Designing a minibinder against a GrpB family protein from Halobacteria

Target, the GrpB family protein: MVDANDDPIELVPARYDAWRECFVAERDRVSDVLTGASLETTVARIEHVGSTAVPNLAAKDIVDLDIVVADGAVSDVSRAVEFELGGDRIENGDHWQPVFRRETGQRFNDHVFATSSDGWKISVVTRDLLRASPALRTEYETLKRDLTDDHDDLVAYSEGKTVFIERLLEVARTDDDLTFGFPVPTIES

Starting binder: MITEEEKDKKRFERAKKAYKGAMKYAKKNGFKISQFDEQMLWDLFYEGVVSRKQIEKLVKKKKK

Predicted starting complex, target first:
Amino acid sequence: MVDANDDPIELVPARYDAWRECFVAERDRVSDVLTGASLETTVARIEHVGSTAVPNLAAKDIVDLDIVVADGAVSDVSRAVEFELGGDRIENGDHWQPVFRRETGQRFNDHVFATSSDGWKISVVTRDLLRASPALRTEYETLKRDLTDDHDDLVAYSEGKTVFIERLLEVARTDDDLTFGFPVPTIES
Amino acid sequence: MITEEEKDKKRFERAKKAYKGAMKYAKKNGFKISQFDEQMLWDLFYEGVVSRKQIEKLVKKKKK
């Protein structure tokens, strides 16, 4: 059951090219903000992640960015983004501080992550595996649709998604053709 | 009629309140939440998929 005032955000058919253009524009806006704030040297990478970063995959119409920065710079970066671009920031400690915003009708989740955290690594690995496998995309879509039913057992929901992601991470660890530039993390229980 | 930005802010505030409450409840009851789980839970609250009560039930069930 959801809050009475908030309808679930719906999956929409794939709009990968449009979402990619939105990512590029937002990445450039973020980069400009950080240069103006003298924070550009803290940035390790800015990645398009989530389902909108995968071709031919239905997604909620929210473009996810991972803005990966030096440990210790997360708050400065997330505040600079919120201050200059607007939006609503969550301060989740030093590892992850997303800024939720809208630009010209498009929703963005600008996730600021510490380089040492595992969250952005999982996002990148998941994205790359779904990009490489139409079969995994189909399985993921089916899982997401099945798990949004009001009558779903929440234990089954949590376990189902966790099992799927753990399987993706294991595939990524064992596939000789995939390289990520970081050790593929495990999900802690 | 309210703007899209005002709708976004109200949705964010409700989701944040529910998420923070659920996280506090889980920690008080000894439930450990990984960095992956906290991101997943936040997404679920913001997307309108879960309620605080559902998370509280999950915490109680997993304590068994």

All structures and binding effects described here come from computational prediction, not from measurement.

Round 1. For W42F, the model expects binding to fall. Trp42, on the binder's second helix, rests against target Ile90, Trp96 and Phe100. The smaller phenylalanine loses Trp96, suggesting that this position needs to span the whole hydrophobic patch. The starting design remains the incumbent.

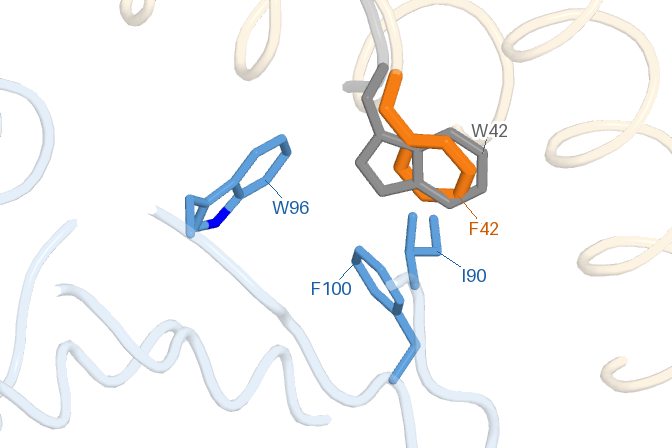
W42F beside target Ile90, Trp96 and Phe100, with the old side chain gray, the new one orange and target residues blue. Here and below, any dashes link polar atoms that lie close in one sampled model; the discussion ignores those that don't recur across predictions.

Round 2. Bearing E47K on helix 2, the binder is predicted to bind less strongly. Lysine keeps the backbone hydrogen bond to target Ile9 but loses the salt bridge with target Lys60. Placing two positive charges together probably adds to the cost, and the mutation is dropped.

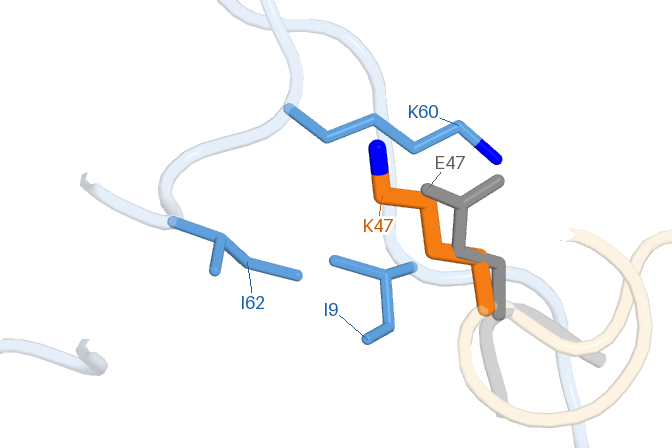
E47K with target Ile9, Lys60 and Ile62.

Round 3. If we introduce F12H, Q39I and W42M, we see steady predicted binding. On helix 1, His12 gives up target Ile90 but hydrogen-bonds to target Asp88. On helix 2, Ile39 keeps target Trp96 and Phe113 and adds Gly119, while Met42 reaches all of the tryptophan's partners. The binder also shifts, further obscuring individual effects. The incumbent stays.

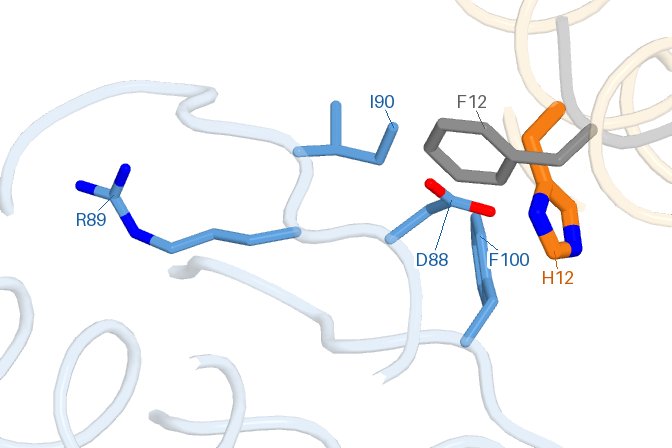
F12H with target Asp88, Arg89, Ile90 and Phe100.

Round 4. For K61L, the model expects binding to hold. Lys61, on helix 3, has no stable target contact in this design, and leucine only grazes target Val155, probably burying too little surface to matter. The mutation is not kept.

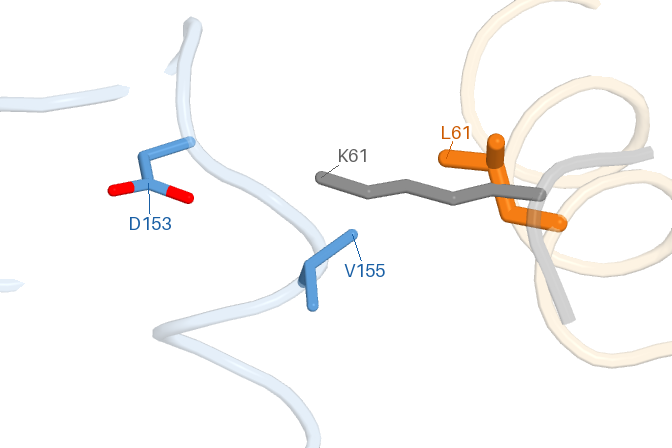
K61L with target Asp153 and Val155.

Round 5. Bearing E47L, S51R and I55L, the binder has about the same predicted affinity. Leu47 lies against target Ile9 and Lys60 without the former salt bridge or backbone hydrogen bond. Loop position 51 still has no lasting partner, and position 55 on helix 3 loses a faint contact with target Leu154. New contacts from binder Tyr19 and Glu38 to target Asn92 may offset the losses. The incumbent stands.

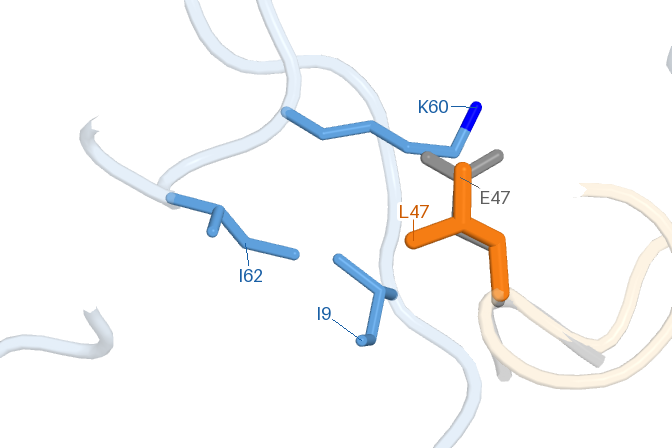
E47L with target Ile9, Lys60 and Ile62.

Round 6. If we introduce E38K, we see tighter predicted binding. Glu38, on helix 2, hydrogen-bonds to target His95 and leans on Trp96, whereas lysine merely brushes Trp96, so its own contacts do not explain the gain. Removing a negative charge may suit this acidic target. Contacts also form elsewhere: binder Tyr19, Gln35 and Met40 meet target Asn92, Trp96 and Ser158, respectively. This design becomes the incumbent.

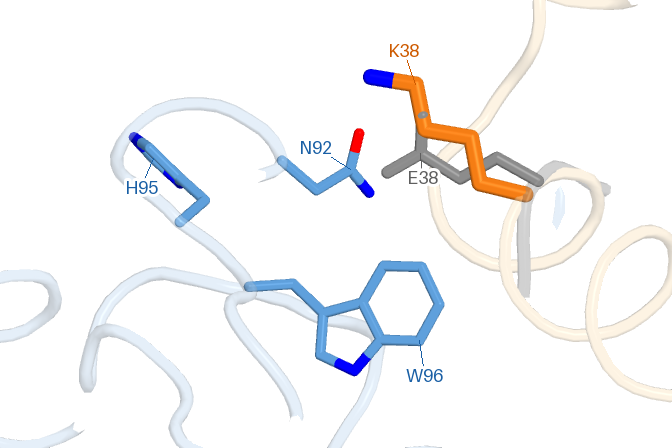
E38K with target Asn92, His95 and Trp96.

Round 7. For Y19T, the model expects binding to fall. Tyr19, on helix 1, lies against target Asn92 and hydrogen-bonds to it. Threonine also has a hydroxyl but appears too short to reach, and makes no stable contact. Tyr19 stays.

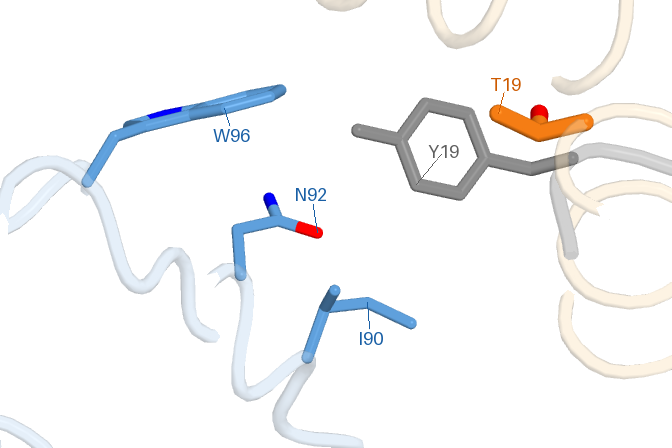
Y19T with target Ile90, Asn92 and Trp96.

Round 8. Bearing K38Q, E47D and K64V, the binder is predicted to bind far more strongly. The neutral amide of Gln38 hydrogen-bonds to target Asn92. Asp47 keeps the salt bridge to target Lys60, while giving up glutamate's packing and its backbone hydrogen bond to target Ile9. Val64, at the binder's C terminus, just skims target Glu188. This round alone cannot divide the credit, and all three mutations enter the incumbent.

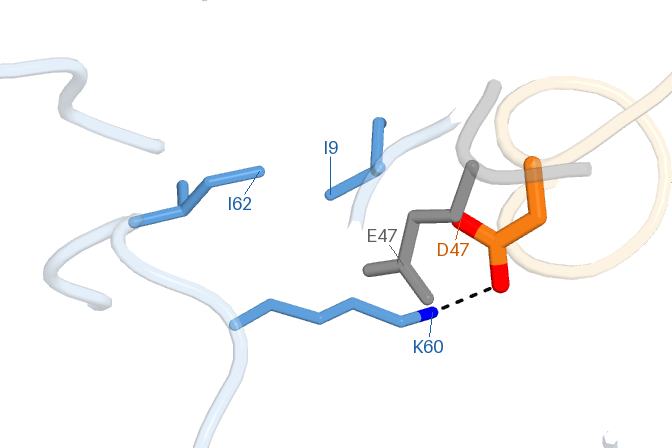
E47D with target Ile9, Lys60 and Ile62.

Round 9. If we introduce R14Q, we see looser predicted binding. Arg14, on helix 1, has no steady partner in the incumbent, while glutamine touches target Val2 and hydrogen-bonds to the backbone of Asp3 and Ala4. These added contacts leave the decline unexplained, though losing a positive charge near the target's acidic N terminus may matter. Arg14 is retained.

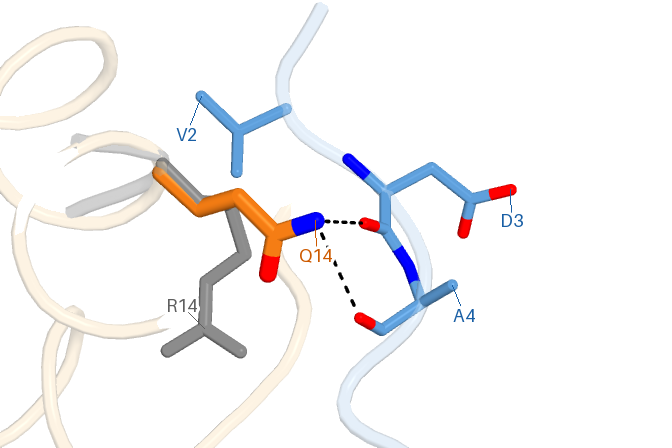
R14Q with target Val2, Asp3 and Ala4.

Round 10. For K62L, the model expects little change in binding. Lys62, on helix 3, hydrogen-bonds to target Ser158, which leucine scarcely reaches. That bond seems to contribute little, and the incumbent is unchanged.

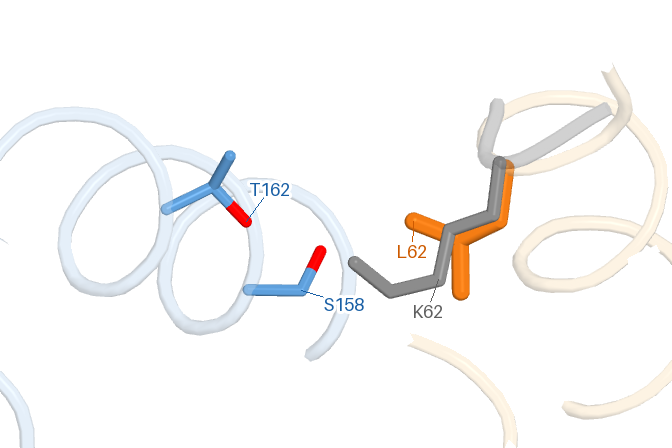
K62L with target Ser158 and Thr162.

Round 11. Bearing the reversal D47E, the binder is predicted to bind less strongly. Both acids pair with target Lys60, but with glutamate, binder Asp8 loses its packing against target Arg107 and binder Tyr46 loses its hydrogen bond to that arginine. The shorter acid may let the neighboring interface settle better. Asp47 stays, and this isolated comparison suggests that it contributes to the gain in round 8.

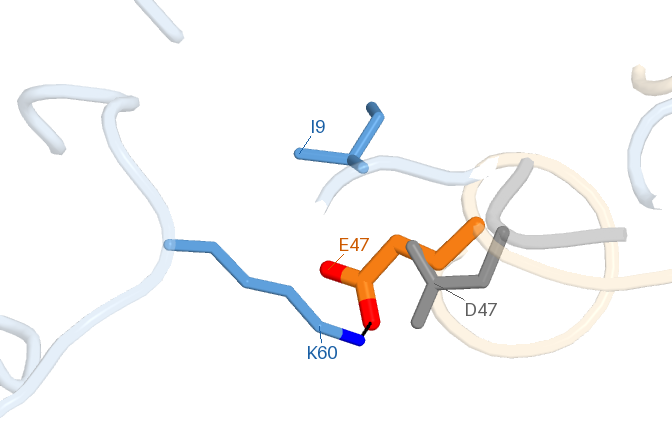
D47E with target Ile9 and Lys60.

Round 12. If we introduce Y19R, Q39M and V50D, we see far looser predicted binding. Arg19 preserves the contacts with target Asn92, and Met39 those with target Trp96 and Phe113. In the loop after helix 2, however, Asp50 loses valine's contact with target Leu154. A charge facing this hydrophobic residue is a plausible cause, although the mutation is not tested alone. All three are discarded.

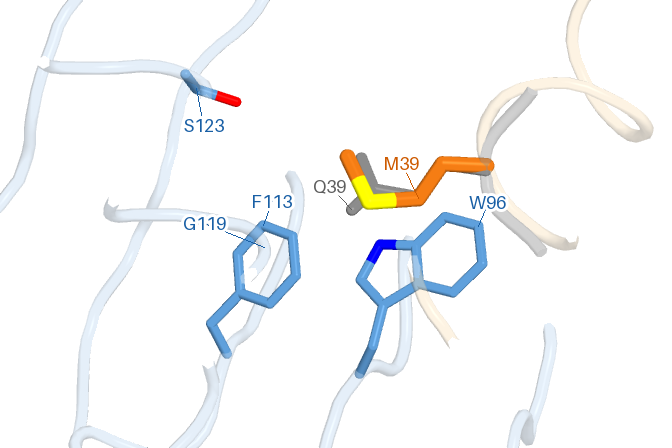
Q39M with target Trp96, Phe113, Gly119 and Ser123.

Round 13. For M40L, K57E and K61H, the model expects binding to hold. Leu40, on helix 2, keeps target Lys161 and adds Ser158. On helix 3, Glu57 has less contact with target Val155 than lysine does, while His61 keeps Val155 and trades packing for a hydrogen bond with target Glu159. Small gains and losses may cancel, and the incumbent remains.

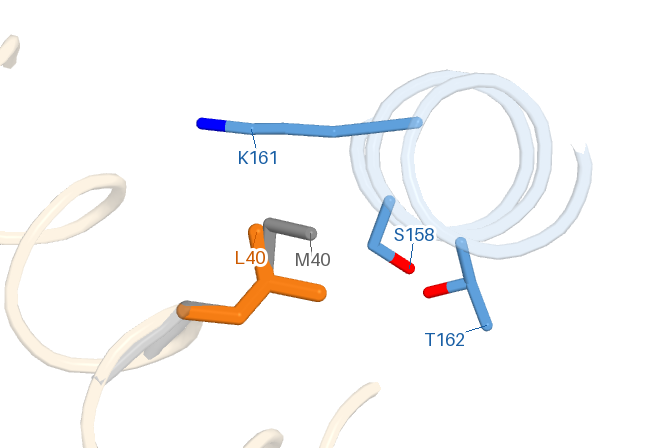
M40L with target Ser158, Lys161 and Thr162.

Round 14. Bearing Q39M alone, the binder has essentially unchanged predicted affinity. Methionine and glutamine both lie against target Trp96 and Phe113, so reach may matter more than polarity here. The decline in round 12 therefore probably involves Y19R, V50D or the combination. Gln39 stays.

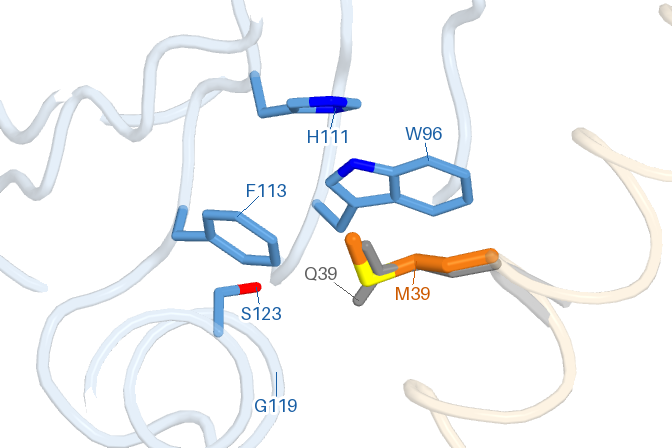
Q39M with target Trp96, His111, Phe113, Gly119 and Ser123.

Round 15. If we introduce F12L, we see looser predicted binding. Leucine keeps target Asp88 and Phe100 but loses Ile90, and the salt bridge from binder Glu4 to target Arg102 disappears. His12 also loses Ile90 in round 3 without a net penalty, so its flat ring, its hydrogen bond or the accompanying mutations may compensate there. Phe12 is retained.

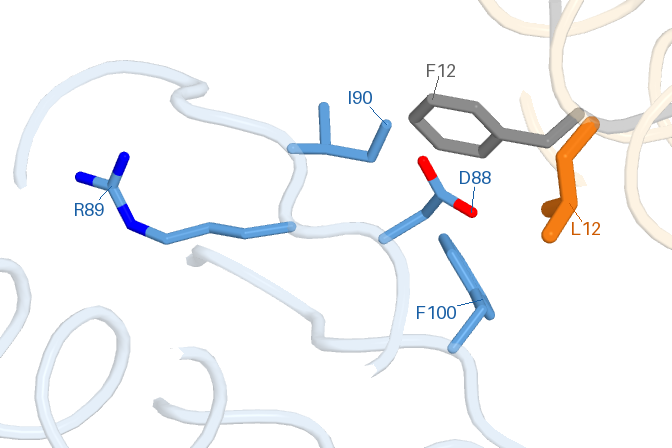
F12L with target Asp88, Arg89, Ile90 and Phe100.

The best design overall is the incumbent from round 8, which differs from the start by E38Q, E47D and K64V. It is predicted to bind far better than the starting binder, and its interface is modelled with confidence.

Final binder: MITEEEKDKKRFERAKKAYKGAMKYAKKNGFKISQFDQQMLWDLFYDGVVSRKQIEKLVKKKKV

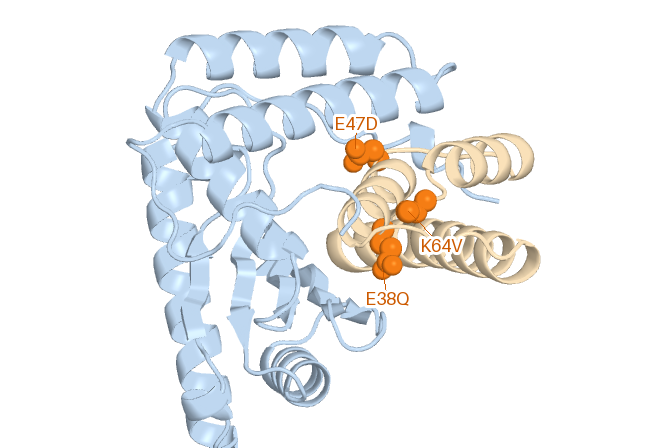
The final complex, with the target pale blue, the binder pale orange and the side chains that differ from the start as orange spheres.

The predictions favor a binder that covers the target's hydrophobic patch at Ile90, Trp96 and Phe100 with large side chains, here Phe12 and Trp42. Around it, they favor a long hydrogen-bonding residue such as Tyr19 facing target Asn92, lysine or glutamine over glutamate at binder position 38, and the short acid Asp47 opposite target Lys60. The best design also keeps salt bridges from helix 1 to target Asp88, Arg102 and Arg107, and nonpolar contacts from binder Phe36 and Leu44, though none of these is tested directly.

Binder positions 39, 61 and 62 tolerate the nonpolar replacements tried, without predicted benefit. The predictions argue against phenylalanine at 42, leucine at 12, threonine at 19, lysine at 47 and glutamine at 14. More tentatively, they favor keeping position 50 nonpolar against target Leu154.